Mutational analysis of a nanobody directed at a plant helical protein

A lysine on one of the target's helices lay at the centre of the modelled site, where it met a tryptophan, an arginine and acidic side chains of the starting binder. The target was a putative tetratricopeptide-like helical domain-containing protein from asterids, and the binder was a nanobody of 114 residues. Binding was never measured, and every structure and outcome described here came from computational prediction.

Target sequence: MILMCYPLHHQPVTLPRGFKSDIGKGGGDVGGTTELEGLPPPPAGVTSSLTKNKGMDNYKAGQYPDAIKWLSWAVILLEKAGDNAGTMEVLSSRASCYKEVGEYKKAVAGYSKVLEQDGKNVAVLVQRALLYESMEKYKLGAEDLRTVMNIDPGNKVARITIHRLTKLAS

Starting nanobody: QVQLVESGGGLVQVGGSLRLSCVVSGSVSSLRWMGWYRQAPGKRREMVADISKVGWIDYAGSVKGRFTISRDNAKKTSYLQMNNVKPEDTGVYYCRLTGFGQYWGQGTQVTVSS

A model of the two together, with the target as the first chain:
């Protein structure tokens, strides 16, 4: 990301202008680099809780590009604090927003980053499998659901979906 | 294993300068934030400066304008340039790496003499 070095002066809280909705063209990093490309530093005094709440409000309202901007600030602030659980939660939510805007590679990257830290997270495995289905990557989706079935054999979504994806992969 | 090794600490006169370095070795999943914290005797460890992978910077108010943090991502190294040091800058300076997980160096002593 090309980060403009803003002075650490007090700045009003505003929605960033010029924020790009897709992964930065020269990035290639797993999800995290995209939220920093073209996004100015958070204004002084802006907290992870504020940014997360605004991101989630926008997500519920179907305002996915705005949600991505707010949740990207939340990820950065939670990572700075060393809050792994909060970081994973926000990464999952932002990945869902990326899916809704058709940024499938960015969505996969976000879910995958969570699974690197919590490889037995059933909810995220299911979300990534459904995303792989949307991408017609049926073998990868089935692999995620096999992992889900090993952890939580009673998972209804995995039980129903794994048969479909396995058939489509053949 | 991940290791953070600080260097550059020592004795410095009031008003002088010192440059600290922190090299990260080992396998890490993320170098998202590199930072410097310090602990004076009898006080809690406090943030001095943080710099993100893409260059976003945060300073403690007490060091703004005197200290400069930078990083070299290719070398997995962060630097803290300490200028115009004051007696209250005395303490053990710790390198910190965060992103997924949190890692600390073993610390390097900085002593500001009058």
């Amino acid at each position: 990301m090309i980060l403009m070095c803003y002075p650490l002066h007090h700045q009003p809280v505003t929605l960033p202008r010029g924020f790009k909705s897709d992964i930065g063209k020269g990035g290639g990093d797993v999800g995290g680099t995209t939220e920093l490309e073209g996004l100015p530093p958070p204004p002084a005094g802006v907290t992870s809780s504020l940014t997360k709440n605004k991101g989630m409000d926008n997500y519920k309202a179907g305002q996915y590009p705005d949600a991505i901007k707010w949740l990207s600030w939340a990820v950065i602030l939670l990572e700075k604090a060393g809050d792994n659980a909060g970081t994973m939660e926000v990464l999952s939510s932002r990945a869902s927003c990326y899916k809704e805007v058709g940024e499938y590679k960015k969505a996969v990257a976000g879910y995958s980053k969570v699974l690197e830290q919590d490889g037995k997270n059933v909810a995220v495995l299911v979300q990534r499998a459904l995303l792989y289905e949307s991408m017609e990557k049926y073998k990868l989706g089935a692999e995620d659901l096999r992992t889900v079935m090993n952890i939580d054999p009673g998972n209804k979504v995995a039980r129903i979906t794994i048969h479909r994806l396995t058939k489509l992969a053949s | 294993q991940v290791q953070l090794v600080e260097s550059g600490g020592g004795l410095v006169q009031v008003g002088g300068s010192l440059r600290l370095s922190c090299v990260v070795s080992g396998s890490v999943s993320s170098l998202r934030w590199m930072g410097w914290y310090r602990q004076a005797p009898g006080k809690r460890r406090e943030m001095v400066a943080d710099i993100s992978k893409v260059g976003w910077i945060d300073y403690a108010g007490s060091v703004k304008g005197r200290f400069t943090i930078s990083r070299d991502n290719a070398k997995k190294t962060s630097y803290l340039q300490m200028n115009n040091v004051k007696p209250e800058d005395t303490g053990v300076y710790y390198c910190r790496l965060t992103g997924f997980g949190q890692y600390w160096g073993q610390g390097t002593q900085v002593t500001v003499s009058s």

Residues were numbered sequentially along each chain, without an antibody numbering scheme. Each candidate was made from, and compared with, the best design so far, termed the template.

Gly99Val was predicted to make the nanobody bind the target worse. In the starting design, this CDR3 glycine only grazed target Glu79 and Asn84, and with valine no reliable complex was obtained. The loop may have needed the small size or backbone freedom of glycine, both of which a branched side chain removes.

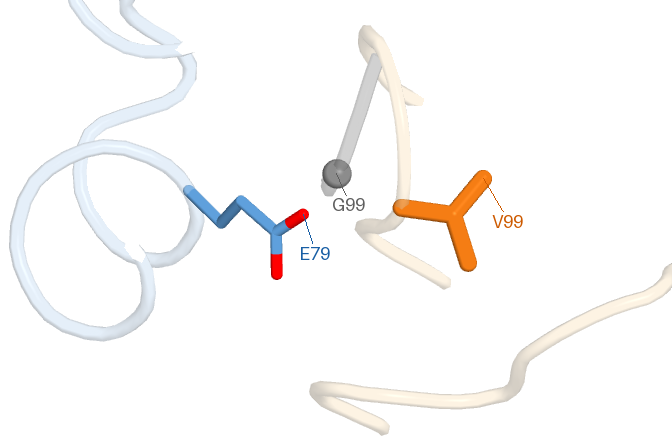
Gly99Val beside target Glu79, with the old residue in gray, the new one in orange and the target in blue. The close-ups each come from a single predicted structure, whose polar contacts are dashed; the discussion ignores those that don't recur across predictions.

The computed effect of Trp33Val + Phe100Asp on binding, judged against the template, was a reduction. Trp33 in CDR1 had lain against target Ile76, Glu79 and Lys80 and hydrogen-bonded to the Ile76 backbone, while Phe100 in CDR3 had covered target Thr87, Met88, Leu91, Lys113 and Gln117. The candidate could not be placed with confidence. Loss of aromatic surface was a plausible cause, although the two mutations were not separated.

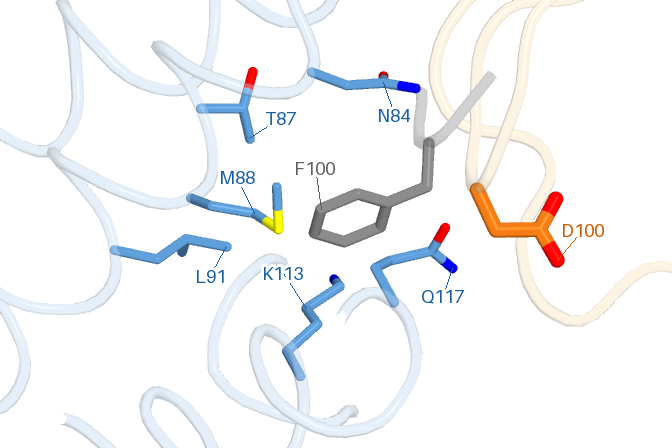
Phe100Asp, laid onto the template's pose, with target Asn84, Thr87, Met88, Leu91, Lys113 and Gln117.

Gly101Leu was expected, from the modelling, to weaken binding. The backbone of this CDR3 glycine had formed a hydrogen bond with target Asn84, and the leucine variant had no well-defined binding mode. A bulky side chain may have prevented the close approach that this bond required.

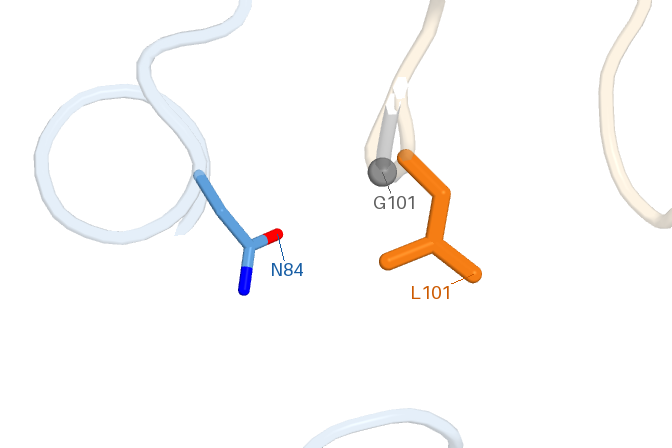
Gly101Leu with target Asn84.

For Val28Ile + Trp56Phe, the predicted consequence was poorer binding. Val28 in CDR1 had made no consistent contact, whereas Trp56 in CDR2 had rested on a nonpolar patch formed by target Leu39, Pro40, Pro41, Pro42, Trp73 and Ile76. A smaller ring might have covered this patch less fully, but the candidate's position was too uncertain to assign the loss to either mutation.

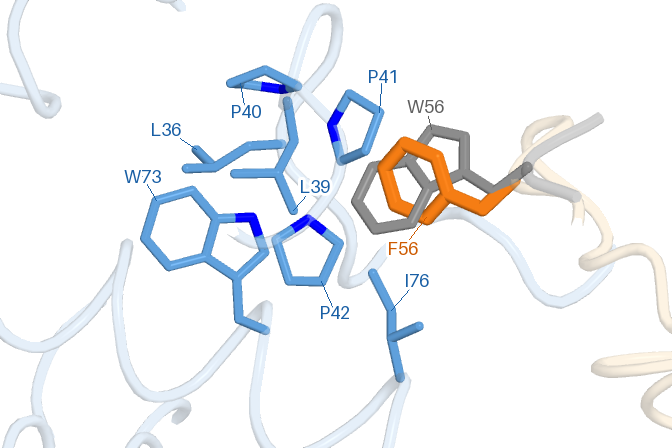
Trp56Phe with target Leu36, Leu39, Pro40 to Pro42, Trp73 and Ile76.

Thr98Leu appeared detrimental to modelled binding. Thr98 in CDR3 had hydrogen-bonded to the backbone of target Glu79, and no dependable pose emerged after its replacement. Leucine is larger and lacks a hydroxyl group, so it probably suited this polar contact poorly.

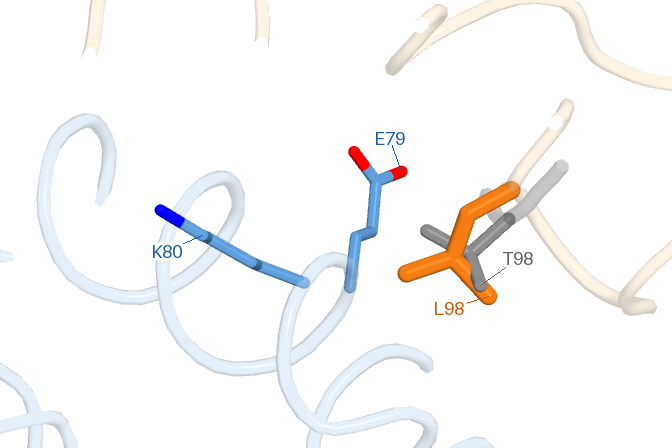
Thr98Leu with target Glu79 and Lys80.

Lys53Leu + Asp58Asn made the nanobody a poorer binder in the prediction. Of these CDR2 residues, Lys53 had no regular partner, but Asp58 had formed a salt bridge with target Lys80. Removing that negative charge was the more obvious explanation, though it remained an inference from a double mutant with no trustworthy structure. The starting design was still the template.

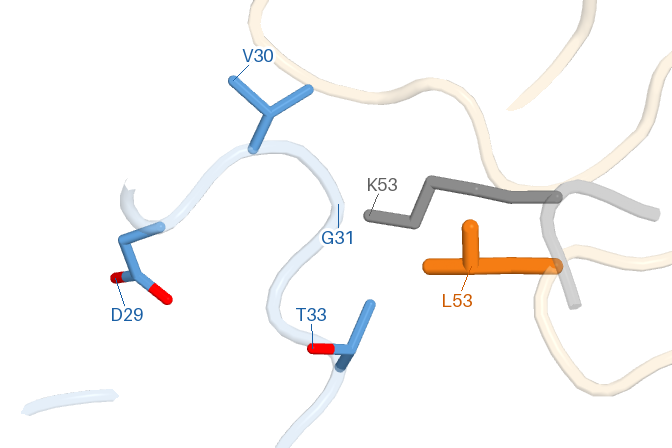
Lys53Leu with target Asp29, Val30, Gly31 and Thr33.

The predicted effect of Ser52Leu + Asp58Glu on binding was a large improvement. Ser52 in CDR2 had made no lasting contact, whereas leucine reached target Thr33 and Ile76, and the longer Glu58 preserved the salt bridge to target Lys80. The nanobody also shifted. Its Leu31 met target Val30 through packing and a backbone hydrogen bond, and its Arg32 bonded to the backbone of target Gly32 while ceasing to pack against Glu79. Added nonpolar contact at position 52 plausibly contributed, but neither mutation was tested alone. Both were carried into the new template.

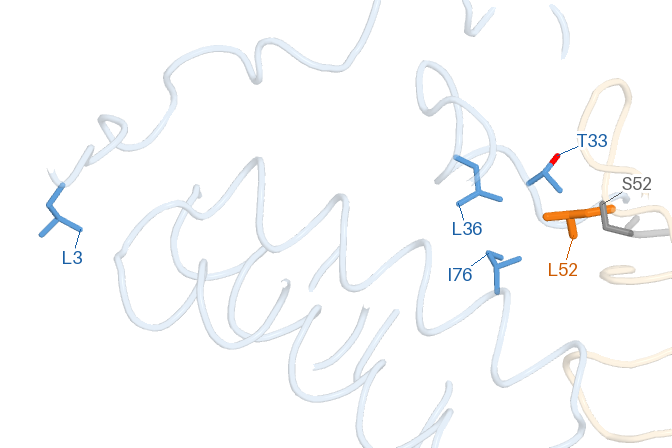
Ser52Leu with target Leu3, Thr33, Leu36 and Ile76.

The calculations suggested that Lys53Ser + Trp56Phe weakened binding. In the template, Lys53 leaned on target Thr33, whereas serine touched Gly31 and hydrogen-bonded to its backbone. Phe56 retained the target prolines and Ile76 but lost the tryptophan's contacts with Leu36, Leu39 and Trp73. Elsewhere, binder Arg32 released target Gly32 and binder Trp33 no longer packed against Ile76. New contacts from binder Arg32 and Val54 around target Leu36 apparently did not compensate.

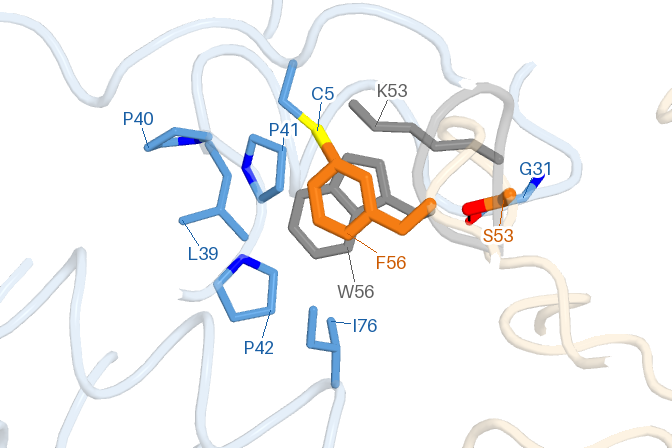
Lys53Ser + Trp56Phe with target Gly31, Leu39, Pro40 to Pro42 and Ile76.

With Arg32Asn, predicted binding worsened sharply. This CDR1 arginine had formed salt bridges with target Glu35 and Glu79 and bonded to the Gly32 backbone. The short, neutral asparagine reached only Glu79, and the neighbouring binder Leu31 lost its hold on target Val30. The reach and charge of arginine therefore seemed to outweigh any repulsion from nearby target Lys113. A new salt bridge from binder Asp50 to target Lys80 did not rescue the candidate.

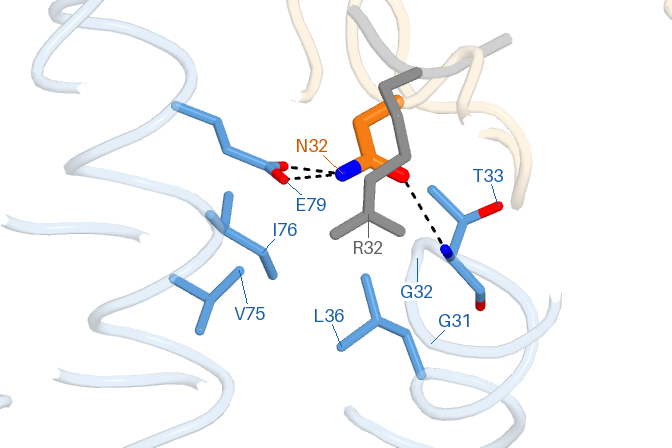
Arg32Asn with target Gly31 to Thr33, Leu36, Val75, Ile76 and Glu79.

Asp50Val + Trp56Phe appeared beneficial to computed binding. Asp50 in CDR2 had sat against target Lys80, which valine scarcely reached, and Phe56 kept target Leu39, the prolines and Ile76 while giving up Leu36 and Trp73. Binder Thr98 and Gly99 gained hydrogen bonds to the backbones of target Lys80 and Glu79, respectively, whereas binder Arg96 lost its bond to Lys80 and binder Leu31 parted from Val30. These exchanges did not clearly explain the gain. Because Trp56Phe had also featured in two poorer candidates, it could not be regarded as favourable in itself. Both mutations entered the template.

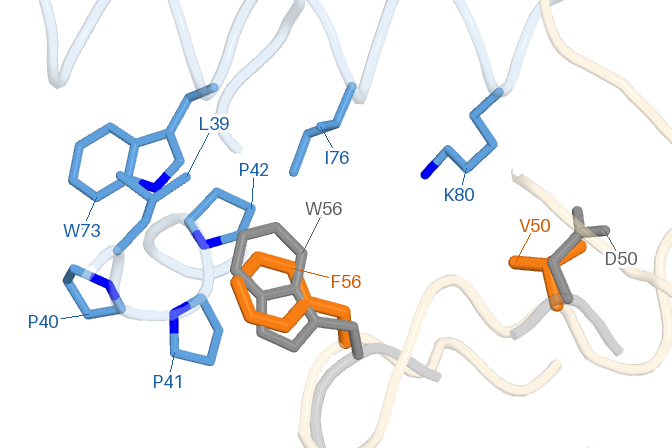
Asp50Val + Trp56Phe with target Leu39, Pro40 to Pro42, Trp73, Ile76 and Lys80.

Arg32Leu + Gly99Tyr was predicted to make the nanobody bind far worse. Leucine could not reproduce the arginine's salt bridges to target Glu35 and Glu79, and tyrosine placed a large ring where the binder backbone had bonded to that of Glu79. No credible complex was found. Either mutation could have been responsible, given the earlier single mutations at both positions.

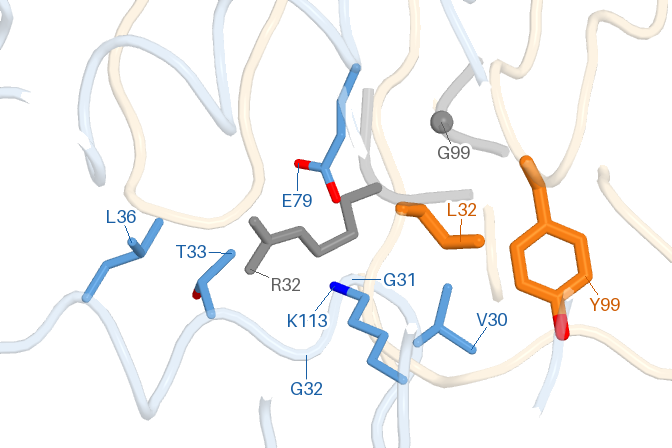
Arg32Leu + Gly99Tyr, laid onto the template's pose, with target Val30 to Thr33, Leu36, Glu79 and Lys113.

Relative to the template, the modelled effect of Val28Met + Thr98His was a large reduction in binding. Methionine, like valine, found no stable contact. Histidine kept the hydrogen bond to the backbone of target Lys80 but lost that to Glu79. The nanobody moved, and although its Lys53 gained a bond to the target Leu36 backbone, its Arg32 lost the links to Gly32, Glu35 and Glu79. Together with Thr98Leu, this suggested little room at position 98, though a contribution from methionine was not excluded.

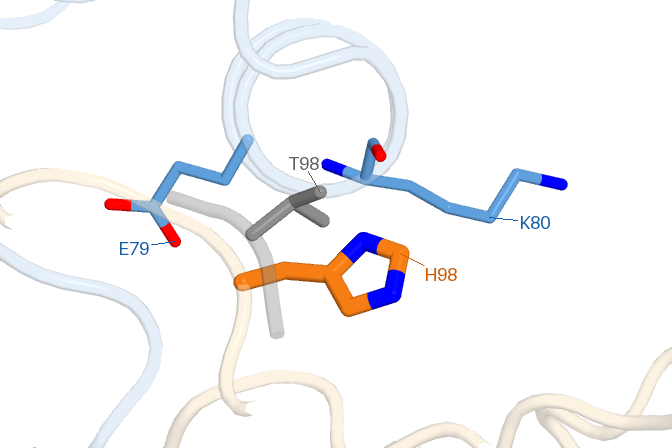
Thr98His with target Glu79 and Lys80.

The prediction for Leu52Asn was that it greatly weakened binding. Leucine had fitted against target Thr33 and Ile76, whereas asparagine merely brushed Glu35 and Ile76. In the altered pose, binder Arg32 lost its hydrogen bond to target Gly32 and its salt bridge to Glu35. As leucine and asparagine are similar in size, nonpolar character was probably what this position required.

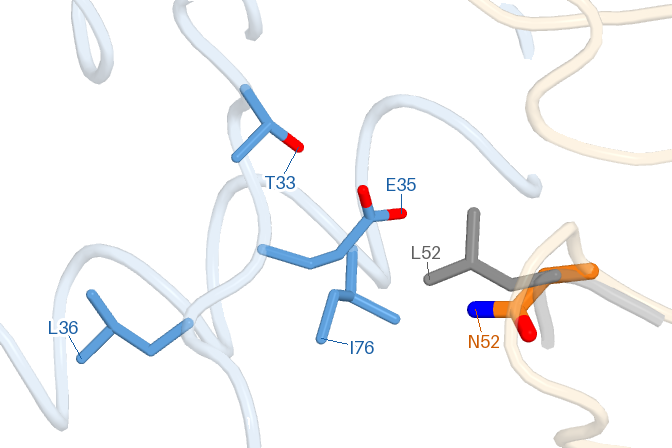
Leu52Asn with target Thr33, Glu35, Leu36 and Ile76.

In the case of Val28Ile, predicted binding improved. Valine had not engaged the target steadily, but isoleucine settled against Val30 and Gly31 in a glycine-rich target loop. Length alone seemed insufficient, since methionine had made no such contact, albeit alongside Thr98His. Val28Ile had also fared worse when paired with Trp56Phe in the starting design, so its benefit may have depended on the intervening mutations. It was retained.

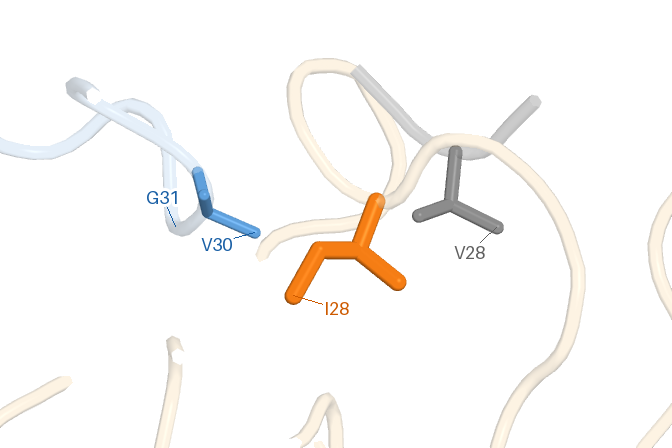
Val28Ile with target Val30 and Gly31.

Trp33Tyr appeared strongly detrimental to predicted binding. Tryptophan had spanned target Ile76, Glu79 and Lys80 while hydrogen-bonding to the Ile76 backbone, and the tyrosine variant could not be positioned reliably. An aromatic ring alone seemed inadequate, perhaps because tyrosine is narrower and presents its hydrogen bond donor in a different place.

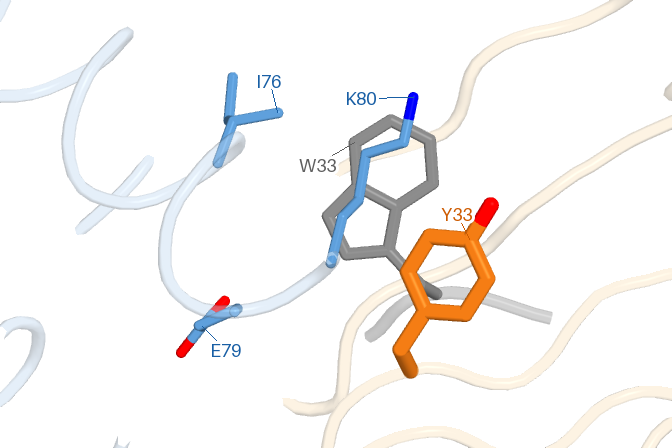
Trp33Tyr with target Ile76, Glu79 and Lys80.

The best design overall carried Val28Ile + Asp50Val + Ser52Leu + Trp56Phe + Asp58Glu. It was predicted to bind far better than the starting nanobody, and its interface was modelled with confidence.

Final nanobody: QVQLVESGGGLVQVGGSLRLSCVVSGSISSLRWMGWYRQAPGKRREMVAVILKVGFIEYAGSVKGRFTISRDNAKKTSYLQMNNVKPEDTGVYYCRLTGFGQYWGQGTQVTVSS

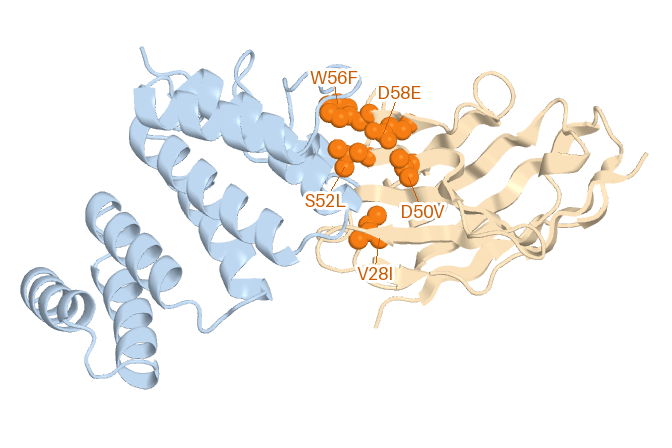
The final complex, with the target in pale blue, the binder in pale orange and the side chains that differ from the start as orange spheres.

Taken together, the predictions favoured a binder that gripped the target helix bearing Ile76, Glu79 and Lys80. In CDR1 they favoured tryptophan at position 33, lying across that helix, and arginine at 32, bridging target Glu35 and Glu79. Isoleucine at 28 extended the interface to the glycine-rich loop. In CDR2 they favoured a nonpolar leucine at 52 against target Thr33 and Ile76. The better designs also kept an acidic residue at 58, facing target Lys80, and an aromatic ring at 56, over the proline patch, although the separate value of Val50, Phe56 and Glu58 was not established.

In CDR3 the predictions favoured small residues able to hydrogen-bond close to the target, namely Thr98, Gly99 and Gly101, with Phe100 covering target Met88 and Leu91. They argued against added bulk at binder positions 98, 99 and 101, a neutral residue at 32, a smaller residue at 33 and a polar one at 52. On the weaker evidence of paired mutations, they also argued against removing the charge at 58 or introducing one at 100.